Mutating a minibinder against a TIGR00725 family protein

The target is a bacterial TIGR00725 family protein: MLTLDRSAARLLDARGREFDPRRRSWHPADQGTGGESVSPAEAVRWLQHGVETRWRIPVGLIGPREPEAQQLPVAEAVGAGLARLGFTVLCGGRQGVMEAACRGIAAAGGISVGLLPDAEWDAANAYVSIPIATGIGVARNAIIARACWALVAVGGGYGTISEAAFGLQFGRPVFGLAGAPRIPGVVQLEDWPELEERLCRTFLQLEEPGA

The starting design is a 73-residue minibinder: SSNRKLVYSSEADGITMRIYEEGDNIVIEFDENGEKTLTLRIDFALDEKYVHEKDGDEEKDYLVDDDDDKTEI

Predicted structure:
């Protein structure tokens, strides 16, 4: 159970610990005497929109340029959901799952960064908020994985496999939806509501008994 | 592969992933039930991604860009 004391700007757990958003960690604290019970998603939304320090490290959104049709609504929903939580989303900036996610982000008023392998920014899909041309080719995938505090894969081909593998190597949590590759360490989930709960618990450093 | 360094591995559900550093290459190997099913080699110096894939008796080799566009070798 999480308790949010809005007037004191404190997020507390059931064990009398207080969340430090700068370190993303829990510390012993004086007894909490007030506040409202909140879900992990409610707590994250508050941290990302209503607190003095917003967590600015992006979530990575990865997936194939040539998706299966059913993967597109999932990518769009994930993008919109991440934006509503207040996260900046980093992706490869190209078509397919990346574009659908950027479309969902834009519709929700969020920010997407497209880290392009190309030398020119005009390769970016129409929905990217901030296109960044790098010209570094395949190395771009490793940068995406390292730059993000977590990765979300929707479907996948070989590029998605490499990004997920890098993410795991770099100690990033990696979540998979809608046919993401079967990679040991990737947490396979069914839909956005399940991902939202899991992502927010992971962000808040809440221990999960079992995968 | 005397210069290959294992930098990460994971295992679940009969699948093992291993990641190696090898010079300017990163090699990602997948074994399923003791059989190597997929190898990705990323060569940062040559700006190439090479894929060897085994599905039953079929084996294929590709050059792959960062968005999964393939050129069969």
């Amino acid at each position: 159970m999480l308790t949010l004391d809005r007037s004191a700007a404190r997020l507390l757990d059931a064990r009398g610990r207080e969340f430090d958003p700068r370190r993303r960690s829990w510390h012993p604290a004086d007894q909490g005497t007030g506040g409202e019970s909140v879900s992990p998603a409610e707590a994250v939304r508050w941290l990302q929109h209503g607190v003095e320090t917003r967590w600015r490290i992006p979530v990575g959104l990865i997936g194939p340029r040539e998706p299966e049709a059913q993967q597109l609504p999932v990518a769009e929903a994930v993008g919109a959901g991440l934006a509503r939580l207040g996260f900046t989303v980093l992706c490869g900036g190209r078509q397919g799952v990346m574009e659908a996610a950027c479309r969902g982000i834009a519709a929700a008023g969020g920010i997407s960064v497209g880290l392009l392998p190309d030398a020119e920014w005009d390769a970016a899909n129409a929905y990217v908020s901030i296109p960044i041309a790098t010209g570094i080719g395949v190395a771009r995938n490793a940068i995406i994985a390292r730059a993000c505090w977590a990765l979300v894969a929707v479907g996948g081909g070989y590029g998605t496999i490499s990004e997920a593998a890098f993410g795991l190597q770099f100690g990033r949590p990696v979540f998979g939806l809608a046919g993401a590759p079967r990679i040991p360490g990737v947490v396979q989930l069914e839909d956005w509501p399940e991902l939202e709960e899991r992502l927010c618990r992971t962000f808040l450093q809440l221990e999960e008994p079992g995968a | 592969s005397s210069n290959r360094k294992l930098v990460y591995s994971s295992e679940a559900d009969g699948i093992t992933m291993r990641i190696y550093e090898e010079g300017d290459n990163i090699v990602i190997e997948f074994d399923e039930n003791g059989e190597k099913t997929l190898t990705l080699r990323i060569d940062f110096a040559l700006d190439e991604k090479y894929v060897h894939e085994k599905d039953g008796d079929e084996e294929k080799d590709y050059l792959v860009d960062d968005d999964d566009d393939k050129t069969e070798i």

The site centers on two helical stretches of the target, V138 to A142 and Y158 to Q169, bordered by loops carrying R65, R94, P117 and P184. The binder covers it mostly with side chains from its strands. All structures here are models, and every effect on binding is computed from them, not measured. Each round mutates the incumbent, the best design so far, and is compared with it.

What does D47F+V64T do to the starting design? Binder D47 hydrogen bonds to the backbone of target V138, and V64 rests against target Y158. Predicted affinity falls sharply, and the variant has no reliable modelled pose. Phenylalanine cannot make that hydrogen bond and threonine is more polar than valine, so either could be responsible.

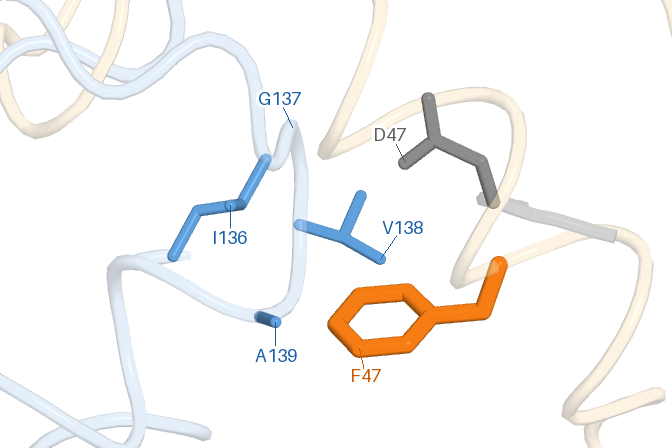
D47F overlaid on the earlier pose near target I136 to A139, with the old side chain gray, the new one orange and target residues blue. Here and below, any dashes link polar atoms that lie close in one sampled model; the description keeps to bonds found in a majority of the models.

How about F30I+K70L? Binder F30 lies against target I161 and I183, while K70 touches Y158. Predicted affinity holds about level, so the incumbent stays. I30 keeps I183 but not I161, L70 still meets Y158, and binder L40 loses touch with Y158 and I161. The pair seems tolerated, perhaps because both positions still offer nonpolar surface.

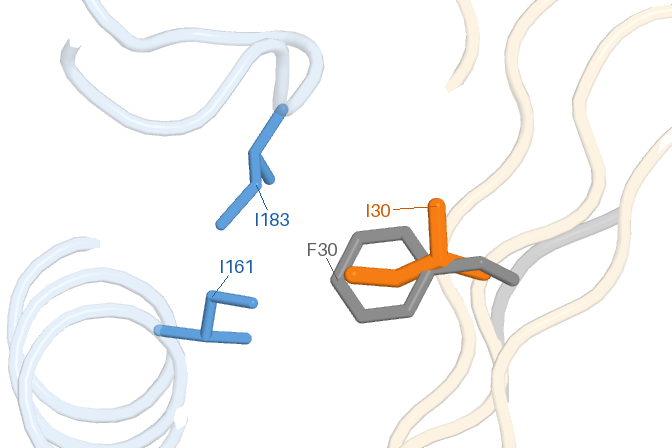
F30I beside target I161 and I183.

What happens with I42L, where the binder's isoleucine sits against target F166? Predicted affinity drops steeply, and no trustworthy pose emerges. Leucine is the same size but branches farther from the backbone. Isoleucine's shape, or its greater preference for strands, may matter here, though there are no contacts to confirm it.

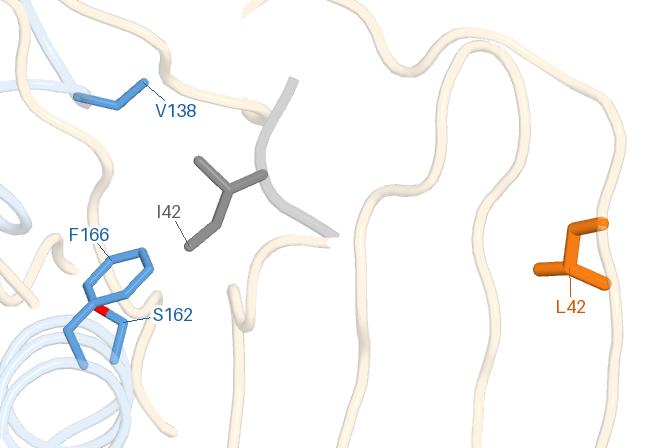
I42L overlaid on the earlier pose, with target V138, S162 and F166.

Next is D66W, at a binder loop residue touching target P117. What follows? The fall in predicted affinity is large, and the model cannot place the binder with confidence. Tryptophan may be too bulky for this spot, or the loop may rely on aspartate for its shape.

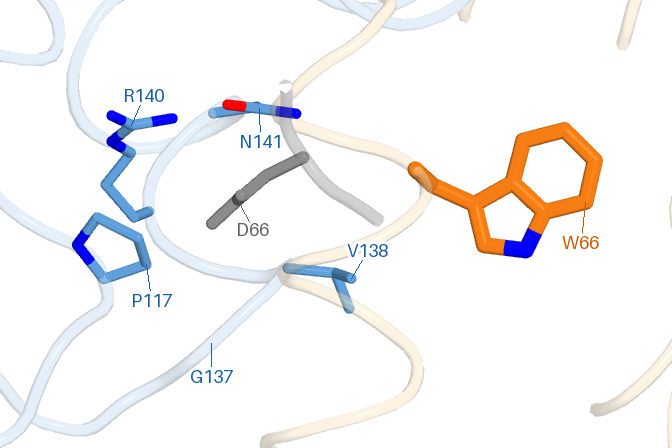
D66W overlaid on the earlier pose, near target P117, V138, R140 and N141.

Where does S10K+K49F lead? Binder S10 touches target P184 and hydrogen bonds to its backbone, while K49 only grazes V138, N141, G159 and S162. Predicted affinity rises, and this variant becomes the incumbent. K10 gives up the hydrogen bond but lies along P184 and G185. F49 settles against target V138, Y158, G159 and S162, although binder L40 loses Y158 and F44 loses V138. The ring plausibly fills a largely nonpolar space that lysine used poorly, but this round cannot divide the credit.

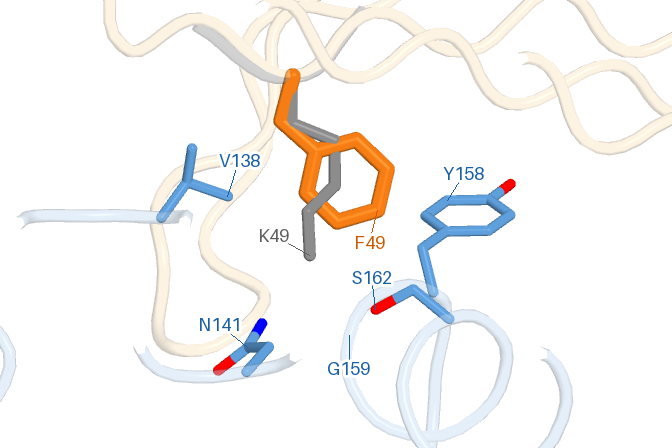
K49F among target V138, N141, Y158, G159 and S162.

What comes of I19W+F49M? Binder I19 contacts target A165 and Q169, and F49 occupies the patch between V138 and Y158. Predicted affinity falls. W19 adds target F166 to its partners, and neighboring contacts shift, but M49 retains only Y158. A flexible methionine may cover the patch less well than a ring, though the bulky tryptophan could also cost something.

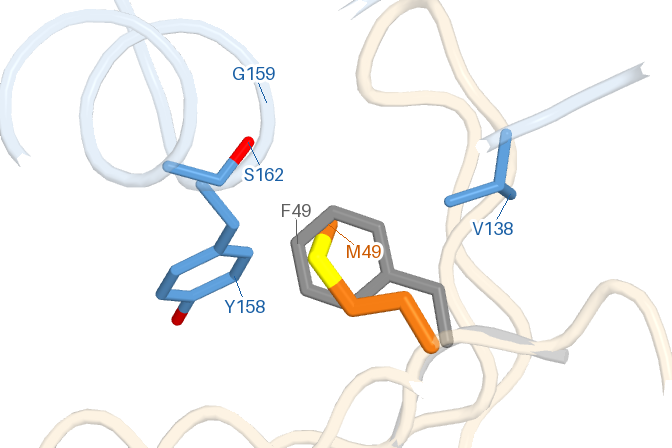
F49M with target V138, Y158, G159 and S162.

And I15E+L38I? In the incumbent, binder I15 leans on target P184 and L38 on Y158. The pair lowers predicted affinity. E15 keeps P184 and forms a salt bridge with target R182, but I38 scarcely reaches Y158, and binder M17 loses I183. An exposed salt bridge competes with water, so it and the few contacts gained elsewhere may not repay the lost packing.

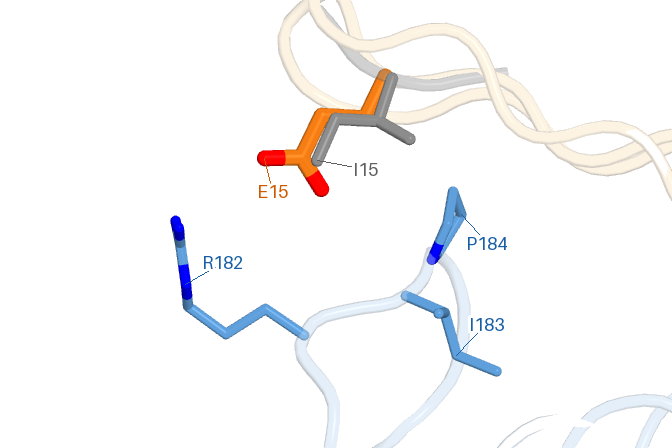
I15E next to target R182, I183 and P184.

How does K10S+F49E fare? Binder K10 runs along target P184 and G185, and F49 covers V138, Y158, G159 and S162. Predicted affinity goes down. S10 recovers its hydrogen bond to the P184 backbone, while E49 merely brushes the ring's former partners. As with the original lysine, a charged side chain seems a poor match for that patch, though the two mutations are not separated here.

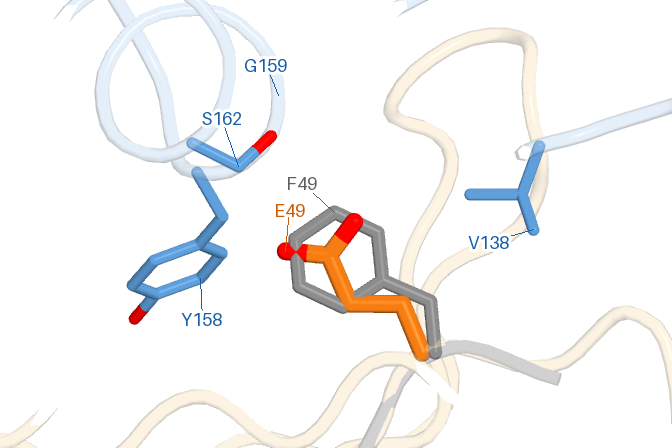
F49E facing target V138, Y158, G159 and S162.

What about I26W+F49S, which replaces the binder's isoleucine on target F166 along with that same ring? The result is a fall in predicted affinity. W26 touches both F166 and Q169, and other binder residues pick up V138 and Y158, but S49 makes only a glancing contact with V138. Serine probably leaves the patch underfilled, and any separate effect of the tryptophan is hidden.

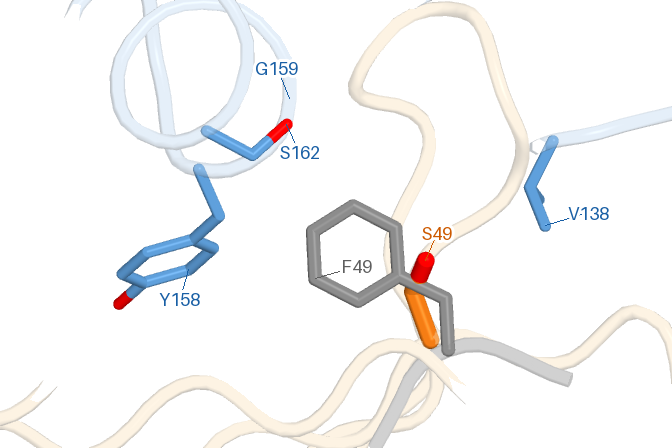
F49S with target V138, Y158, G159 and S162.

What is the effect of K10F+E53L? Binder K10 contacts target P184 and G185, and E53 hydrogen bonds to Y158. Predicted affinity declines. F10 meets the same residues as lysine did, while L53 loses the hydrogen bond and hardly reaches Y158. Binder F30 gains P184, and M17 loses I183. Removing a polar partner from the target's tyrosine is a plausible cause, though F10 may share the blame.

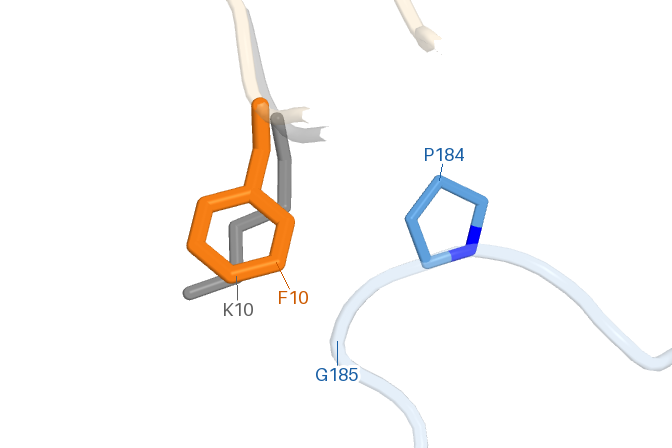
K10F against target P184 and G185.

Then there is K10R alone, at the binder position beside target P184 and G185. Does it matter? Predicted affinity is essentially unchanged, and the incumbent keeps its lysine. R10 makes the same contacts, suggesting that either long, positively charged side chain can lie along this loop.

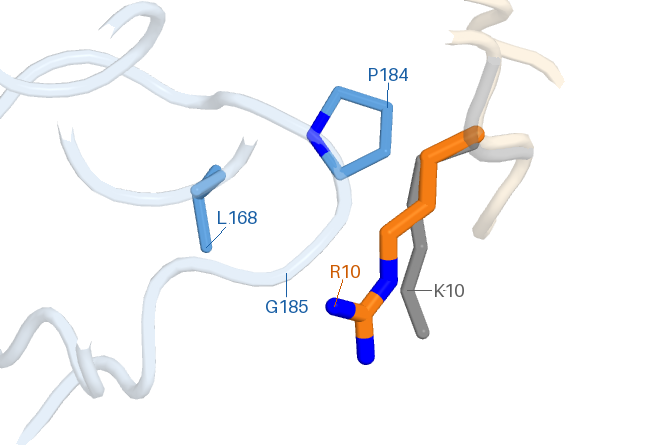
K10R near target L168, P184 and G185.

What does I26S do, given that the binder's isoleucine rests on target F166? Predicted affinity rises, making this the new incumbent. S26 still touches F166, binder V7 gains target Q169, and binder D68 loses a contact with target G157. A smaller side chain might let the strands settle more comfortably on the helix, but the contacts do not clearly explain the gain.

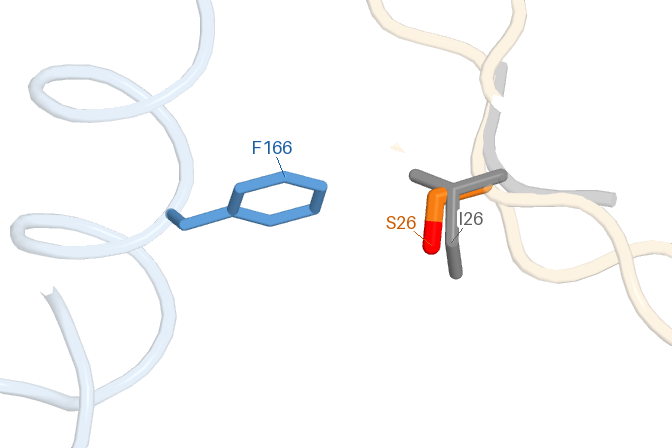
I26S beside target F166.

How does F49H compare, swapping the binder's ring on target V138, Y158, G159 and S162 for another? Predicted affinity falls. H49 holds only Y158. Amid other shifts, binder M17 loses target L168 and I183, and binder D67 loses a backbone hydrogen bond to R65. As a lone mutation, this is direct evidence that position 49 matters, and it suggests that a smaller, more polar ring cannot stand in for phenylalanine.

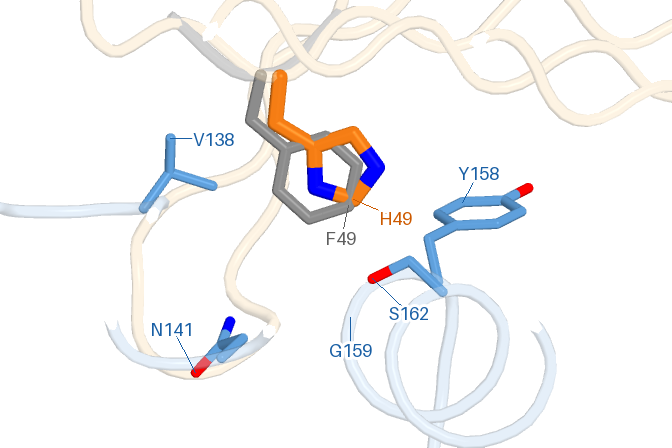
F49H among target V138, N141, Y158, G159 and S162.

What happens under Y8F+D68G? Binder Y8 lies on target L168 and Q169, and D68 hydrogen bonds to the backbone of G159. Predicted affinity stays about where it was, and neither mutation is kept. F8 preserves the tyrosine's contacts, while G68 has no consistent partner. Both the hydroxyl and the aspartate's hydrogen bond look dispensable, unless their effects cancel.

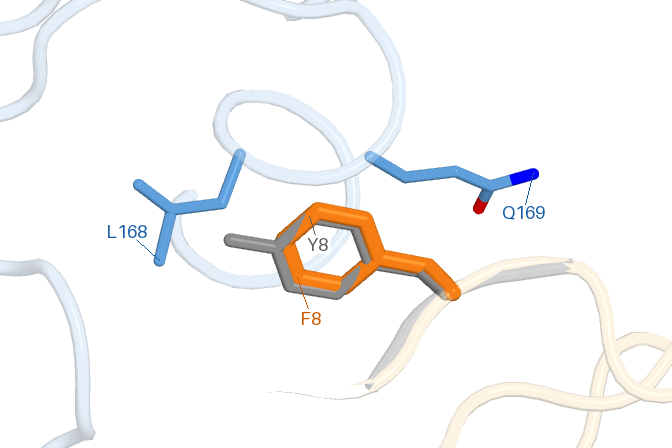
Y8F against target L168 and Q169.

Where does L40N+D69Y leave things? Binder L40 sits against target I161 and S162, and D69 forms a salt bridge with target R65 while lying near the like charge of target E66. Predicted affinity ends up lower. N40 trades its packing for a hydrogen bond to the Y158 backbone, and Y69 finds no lasting contact. Binder F44 and D66 gain V138, but V7 loses Q169, I42 loses F166 and F49 loses Y158. Looser nonpolar packing, the missing salt bridge or both could account for the fall.

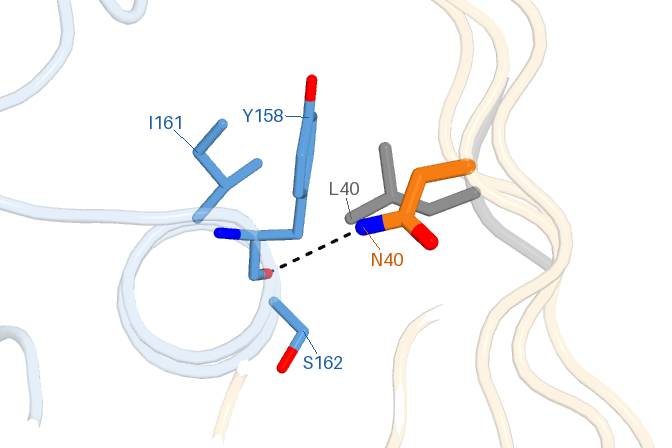
L40N with target Y158, I161 and S162.

The best design carries S10K+I26S+K49F. Its modelled interface is confident, and its predicted affinity is far above that of the start: SSNRKLVYSKEADGITMRIYEEGDNSVIEFDENGEKTLTLRIDFALDEFYVHEKDGDEEKDYLVDDDDDKTEI

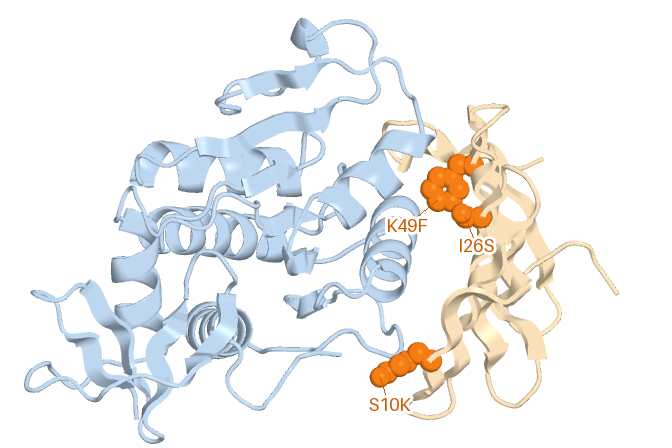
The final complex, with the target pale blue, the binder pale orange and the side chains that differ from the start as orange spheres.

For this target, the predictions favor a mostly nonpolar binder face across the helix from Y158 to Q169, supplied by M17, I19, I28, F30, L40 and I42, with a ring at position 8. Phenylalanine is preferred at binder position 49, between target V138 and Y158, where every variant with another residue fares worse. Binder L38, V51, Y62 and V64 also surround Y158, and E53 gives it a hydrogen bond. Serine is favored over isoleucine at position 26, beside target F166, while lysine and arginine serve about equally at position 10, along P184 and G185.

The predictions argue against leucine at binder position 42 and tryptophan at 66. Less certainly, since these were changed in pairs, they favor keeping binder D47, V64, E53, L40 and D69, and they give no support to trading nonpolar packing for a new salt bridge or hydrogen bond.